# A minibinder for a rhodanese domain-containing protein from Emiliania huxleyi

The binder covered a largely helical face of this rhodanese domain-containing protein, rich in aromatic side chains and bordered by loops. The starting design had 64 residues in two helices, with helix 1 making most of the contacts. All structures and binding outcomes here came from computation rather than measurement.

Target sequence: MSTSRRDAALAELRARTAGFAGLPLASASDVISMQQGGRDVILIDVRSPPERAVSTLPGALDQHSFAALAREEPERVAAAVLVPFCTIGFRSGLYCEWIRGGGLGMAASSELDVRNGEGVVLWSHDVGTFVQDGAPVRSLHVYGSAWDLAADGFDTVTFGPAGHLSAALRVAWQWFGSWR

Starting binder: MRETPRDRRDYRFFYRYARNIIRDDLYELTDGDGEVDERLVDALARLLLAVFRAAYRAARRRRR

Predicted complex (target, then binder):
Amino acid sequence: MSTSRRDAALAELRARTAGFAGLPLASASDVISMQQGGRDVILIDVRSPPERAVSTLPGALDQHSFAALAREEPERVAAAVLVPFCTIGFRSGLYCEWIRGGGLGMAASSELDVRNGEGVVLWSHDVGTFVQDGAPVRSLHVYGSAWDLAADGFDTVTFGPAGHLSAALRVAWQWFGSWR
Amino acid sequence: MRETPRDRRDYRFFYRYARNIIRDDLYELTDGDGEVDERLVDALARLLLAVFRAAYRAARRRRR
Repeated sequence: MSTSRRDAALAELRARTAGFAGLPLASASDVISMQQGGRDVILIDVRSPPERAVSTLPGALDQHSFAALAREEPERVAAAVLVPFCTIGFRSGLYCEWIRGGGLGMAASSELDVRNGEGVVLWSHDVGTFVQDGAPVRSLHVYGSAWDLAADGFDTVTFGPAGHLSAALRVAWQWFGSWR
Repeated sequence: MRETPRDRRDYRFFYRYARNIIRDDLYELTDGDGEVDERLVDALARLLLAVFRAAYRAARRRRR
């Protein structure tokens, strides 16, 4: 296990989440502890489709599926711990703030239990389990070279220049759909 | 057509998101050899916001 890469990922998490005052983080250990304690934890992968297609966390919903769940089962969402996640906490932090600010259209949105997932890079160090279509895989998209900090044994994928330029539009389109 | 408070919130979050992605993308494209031009980041983020607003309004019309 590479301790220096994990330390670098923690430094990136701190840098990327510094602007989210009052928004609790959720480590992989936090998620596991809550699940073992019987809490309904809803993991939401807010990354773009090409990132999710490489792999995601077991049982995670995408933004579209989560928005549908919130409309169809609002009492479940109101009772759950909501854990959006991305690569290293920035995109998911914005999504958390959007939820708490009433983005889902739910009553008492500021009282929802929303925690910012530390992201797939740190998850690779702490739990290391990723799935593609429900099956375990060793591939993991890490967005860009600055975050190529996953644990040993992963086959990491990054965007090329064209991928970087298009990814924001794809995520915005999915997020747009969930806002309706 | 009138922009609702929800529309303004969503546009604000989209703009913050777009700026961050564009800054990171520009940094990667310059091989990290210099400072990213914040005026360019802002210009590109505003362009993306304009595209997003157009798509958002078009989708609202289709649902009606």

Every edit was made in the binder, and each round was built on and compared with the best design so far.

## Round 1: F13S, N20W, D25L

In helix 1, F13 lay against target E97, W98 and W175. N20 hydrogen-bonded to target R16 and touched F90, while D25 hydrogen-bonded to target Y143 and H164.

The variant scored below the start and could not be placed reliably on the target. Giving up an aromatic contact and several hydrogen bonds at once may have been too costly.

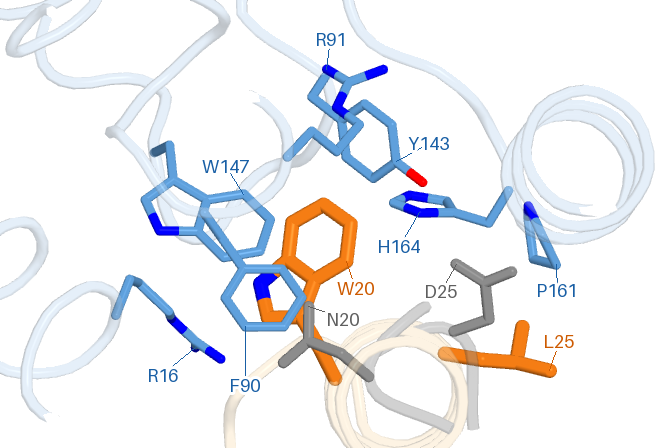
N20W and D25L near target R16, F90, Y143 and H164, with old side chains gray, new ones orange and target residues blue. Throughout, dashed lines are the polar contacts of just the one model drawn; the text follows the consensus of the predictions, so the two can differ.

## Round 2: R6Y, R16L, R60T

In helix 1, R6 hydrogen-bonded to the backbone of target G103 and W179, and the binder's R16 touched target L94 and formed a salt bridge with E97. R60, in helix 2, sat near the like charge of target R180.

These edits were predicted to impair binding, and the pose was uncertain. Losing the polar contacts of helix 1 may have outweighed any relief from repulsion.

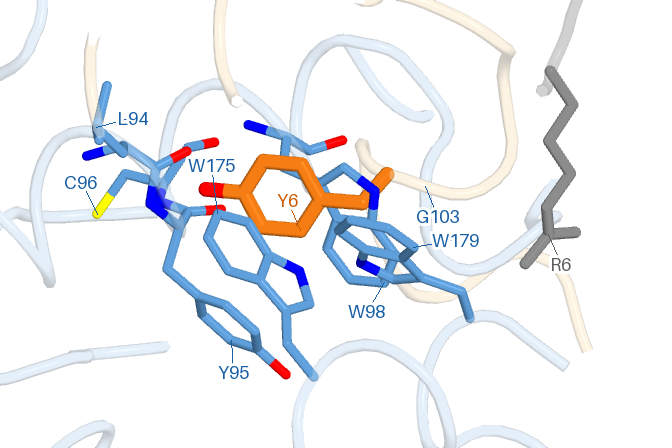
R6Y near target W98, G103 and W179, with the variant laid onto the earlier design's pose.

## Round 3: D25L

This edit alone replaced the aspartate that hydrogen-bonded to target Y143 and H164.

It was predicted to be tolerated, although no dependable pose emerged. D25L by itself therefore seemed unlikely to explain the decline in round 1.

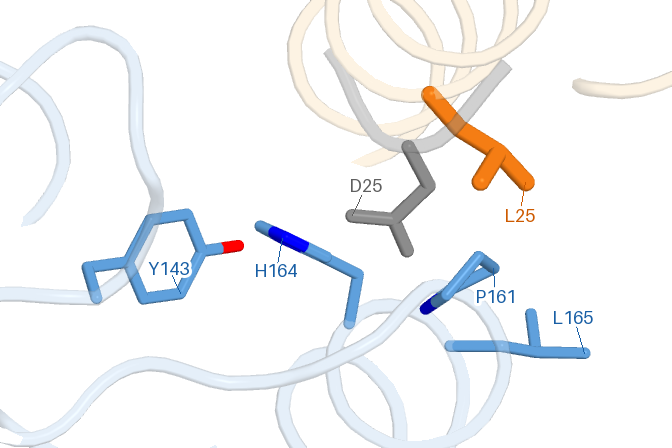
D25L beside target Y143, P161, H164 and L165.

## Round 4: R9L, I21E, Y56R

In helix 1, R9 hydrogen-bonded to the backbone of target G101, and I21 rested against target R91, Y143 and A168. Y56, in helix 2, leaned on target W179.

The calculation strongly favored this combination, which became the best design so far. L9 met target W98, and E21 hydrogen-bonded to target Y143 while still touching A168. R56 stayed against target W179 and added a hydrogen bond to the F176 backbone. Binder F13 also traded target W175 for F176. Covering a tryptophan with leucine and adding hydrogen bonds could both have helped, but no edit was tested alone.

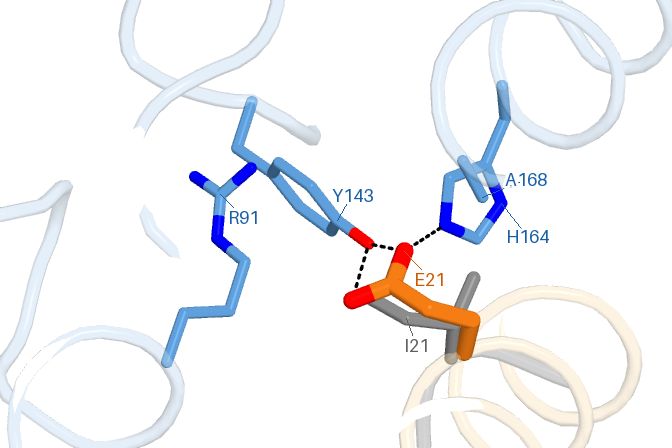
I21E among target R91, Y143, H164 and A168.

## Round 5: F13M, E21K

F13 now touched target L94, E97, W98 and F176, and E21 held its hydrogen bond to target Y143.

By the model, this variant was less likely to bind. M13 kept target L94 and W98 but exchanged E97 and F176 for W179. K21 touched only target A167. Lysine cannot accept a hydrogen bond as glutamate does, a plausible cost, though the methionine may have shared the blame.

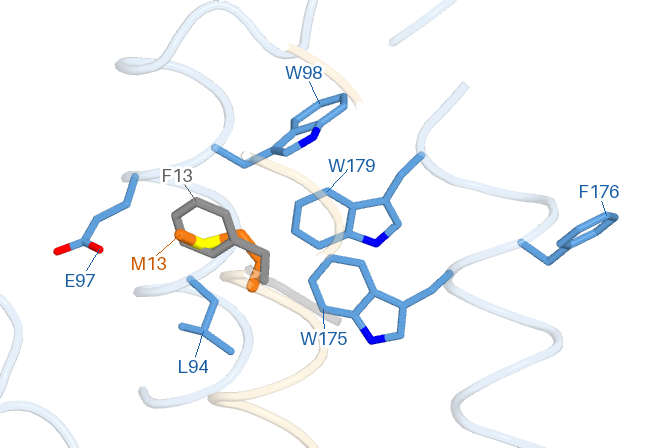
F13M among target L94, E97, W98, W175, F176 and W179.

## Round 6: A55I

A55, in helix 2, rested against target W173.

Predicted binding was essentially unchanged, and the edit was not kept. I55 found no lasting partner, and binder F52 also lost target W173, while binder D10 gained a salt bridge with target R180. The shifts may have offset one another.

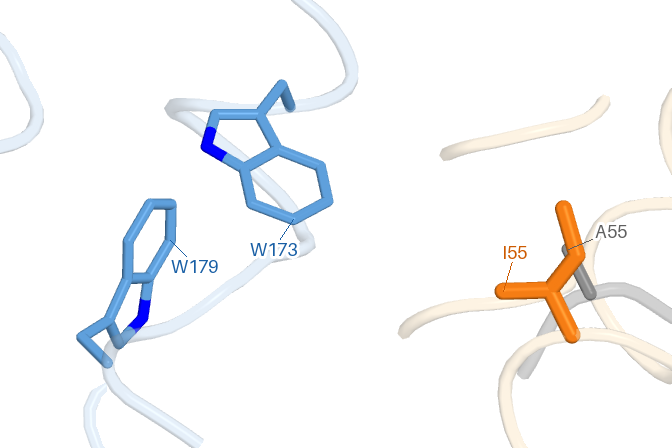
A55I near target W173 and W179.

## Round 7: D10A, N20M, E21K

All three positions made hydrogen bonds from helix 1: D10 to target W98, N20 to target R16, and E21 to target Y143. D10 also touched target F176, and N20 touched target F90.

The set was predicted to be severely damaging, and left no trustworthy pose. E21K had still allowed a pose in round 5, so stripping polar partners from several points along the helix was a likely reason for the larger drop.

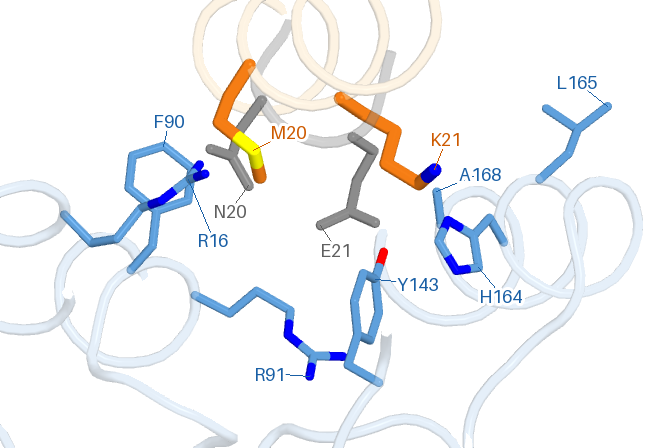
E21K and N20M near target R16, F90, R91, Y143 and H164.

## Round 8: F13W, E28L, A55Q

F13 sat among target L94, E97, W98 and F176. E28, late in helix 1, hydrogen-bonded to target S145, and A55 touched target W173.

The calculation disfavored the trio. W13 kept the same neighbors, L28 exchanged the hydrogen bond for contact with target G144 and W147, and Q55 only grazed target W173. Binder Y17 lost target A168. The bulkier tryptophan may have nudged the helix, but the contacts did not single out a cause.

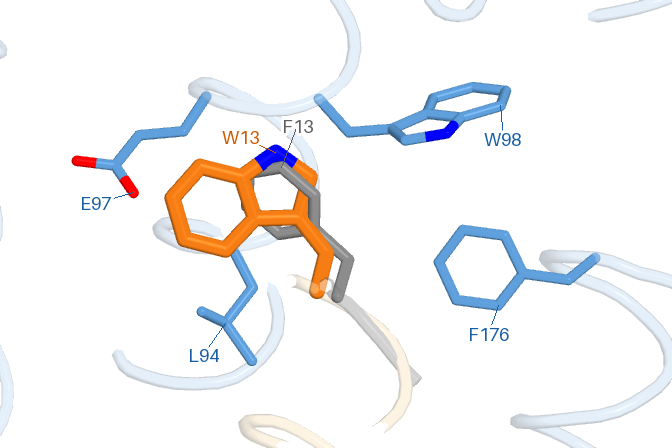
F13W among target L94, E97, W98 and F176.

## Round 9: Y27F

Y27, in helix 1, only brushed target A146.

Removing its hydroxyl was predicted to be tolerated, with no gain, so tyrosine stayed. F27 made no persistent contact, as might be expected at the fringe of an interface.

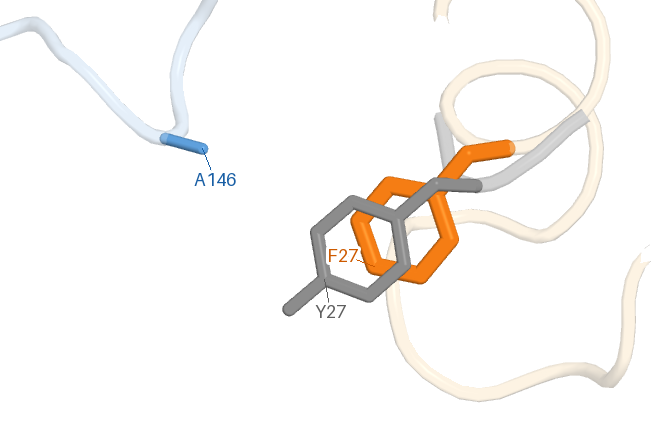
Y27F near target A146.

## Round 10: Y17F, D25L

Y17, midway along helix 1, was surrounded by target R91, L94, A168, V171, A172 and W175. D25 hydrogen-bonded to target H164.

The pair was predicted to improve binding and was carried forward. F17 kept all those neighbors except L94, and L25 settled against target P161 and H164. Binder L9 gained target G101 and G102, and binder F13 regained target W175, while helix 2 lost target L169 and W173.

Phenylalanine may suit a mostly nonpolar pocket where the hydroxyl had no evident partner, and leucine can cover proline and histidine rings. D25L had been neutral in round 3, but on a different design, so neither edit could take sole credit.

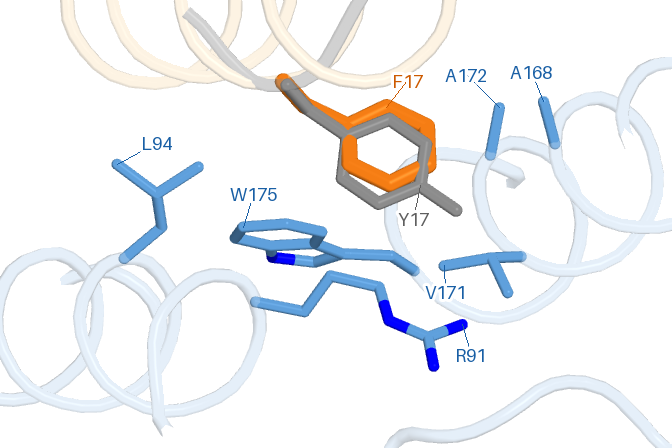
Y17F among target R91, L94, A168, V171, A172 and W175.

## Round 11: E28D

By this stage, E28 lay against target H164 without a hydrogen bond.

The shorter acid scored level with the best design so far and was set aside. D28 made only glancing contact with target F159, suggesting that the glutamate's contact had contributed little.

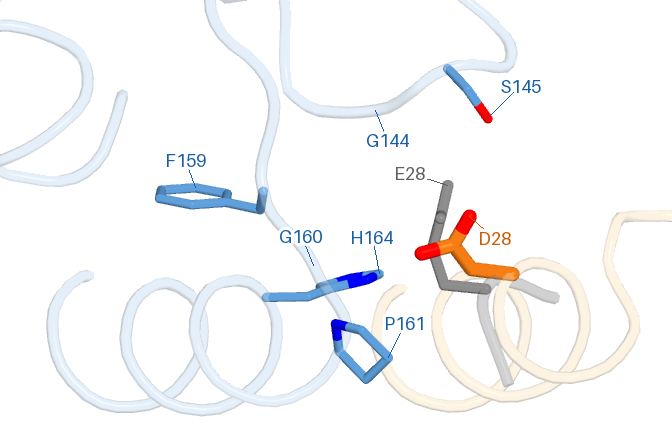
E28D near target S145, F159, P161 and H164.

## Round 12: E28M

The same glutamate, resting on target H164, was replaced by a flexible, uncharged side chain.

This edit was predicted to be advantageous and gave the new best design so far. M28 reached target W147, P161 and H164. Binder E21 gained a backbone hydrogen bond with target H164, and binder A55 met target W179.

Methionine probably fitted this cluster of rings better than either acid. Leucine had also reached target W147 in round 8, but the accompanying edits obscured its effect.

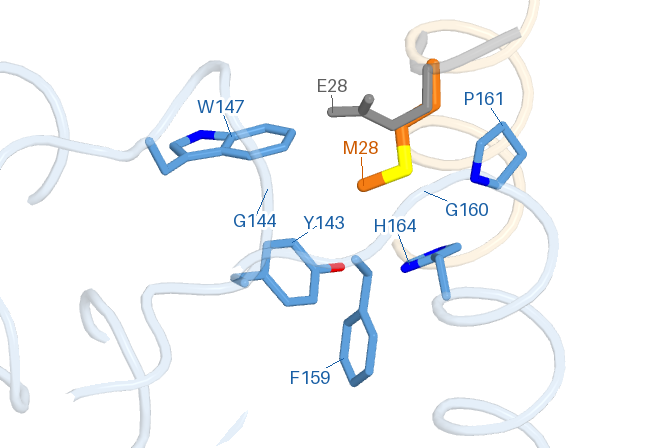
E28M among target Y143, W147, F159, P161 and H164.

## Round 13: F13I

F13 contacted target L94, E97, W98, W175 and F176.

The model found the variant about as likely to bind, and phenylalanine was retained. I13 kept every neighbor but E97, although binder F17 lost target W175. Nonpolar contact seemed to matter more here than an aromatic ring.

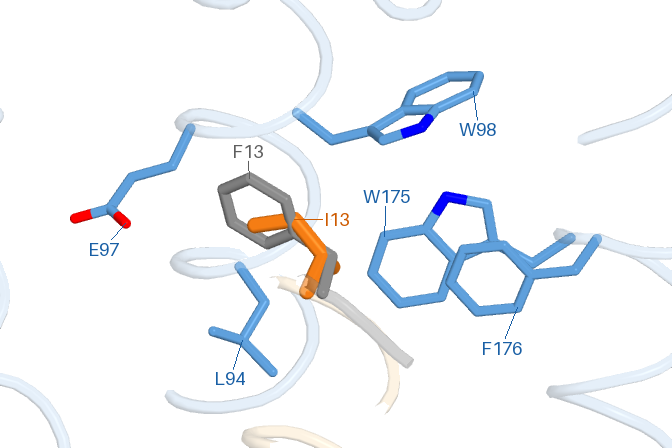
F13I among target L94, E97, W98, W175 and F176.

## Round 14: R6K, D42E, R57Q

R6 hydrogen-bonded to the backbone of target G103. D42 and R57, in helix 2, had no regular contact with the target.

Together the edits made no appreciable difference to predicted binding and were dropped. K6 still touched target G103, without the hydrogen bond, while E42 and Q57 stayed clear. That bond appeared dispensable in this design.

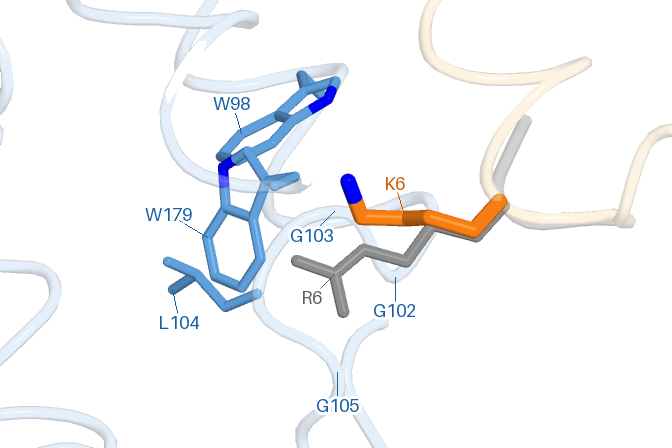
R6K near target W98, G102, G103 and W179.

## Round 15: R39D

R39, in helix 2, lay away from the interface.

Reversing its charge was neutral in the calculation, and the edit was not adopted. D39 likewise made no lasting contact, which probably explained the indifference.

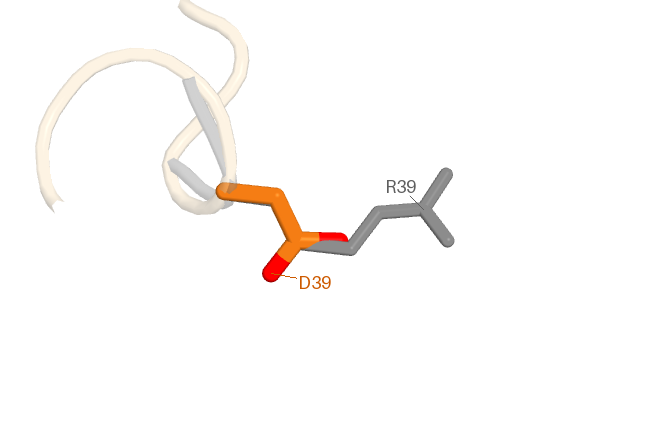
R39D, with no target residue close enough to be drawn.

## The resulting design

The overall best came from round 12 and carried R9L, Y17F, I21E, D25L, E28M and Y56R. It scored far above the start, with a confidently predicted interface.

Final binder: MRETPRDRLDYRFFYRFARNEIRDLLYMLTDGDGEVDERLVDALARLLLAVFRAARRAARRRRR

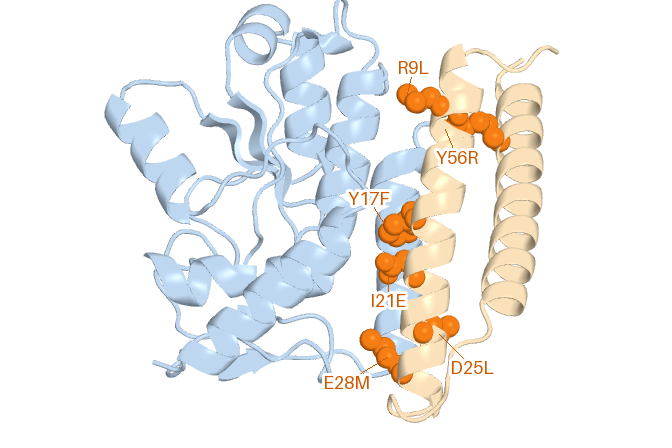
The whole final complex, with the target pale blue, the binder pale orange and side chains that differ from the start as orange spheres.

## What this target wants from a binder

The predictions favored a nonpolar stripe along helix 1. Binder L9, F13 and F17 covered the surface around target W98, L94, V171 and W175, with isoleucine also tolerated at position 13. Farther along, L25 and M28 covered target P161 and H164, with M28 reaching W147. Methionine at 28 was the only edit predicted to help on its own.

The favored designs flanked this stripe with polar partners: binder D10 for target W98, binder R16 for target E97, binder N20 and D24 for target R16, and binder E21 for target Y143. Helix 2 used F52 and R56 to hold target F176 and W179.

The predictions argued against removing several of these polar partners together, and against combinations with lysine at 21 or with serine, methionine or tryptophan at 13, though none of those edits was isolated. Edits at binder positions 27, 39, 42 and 57, at or beyond the rim, offered no predicted gain.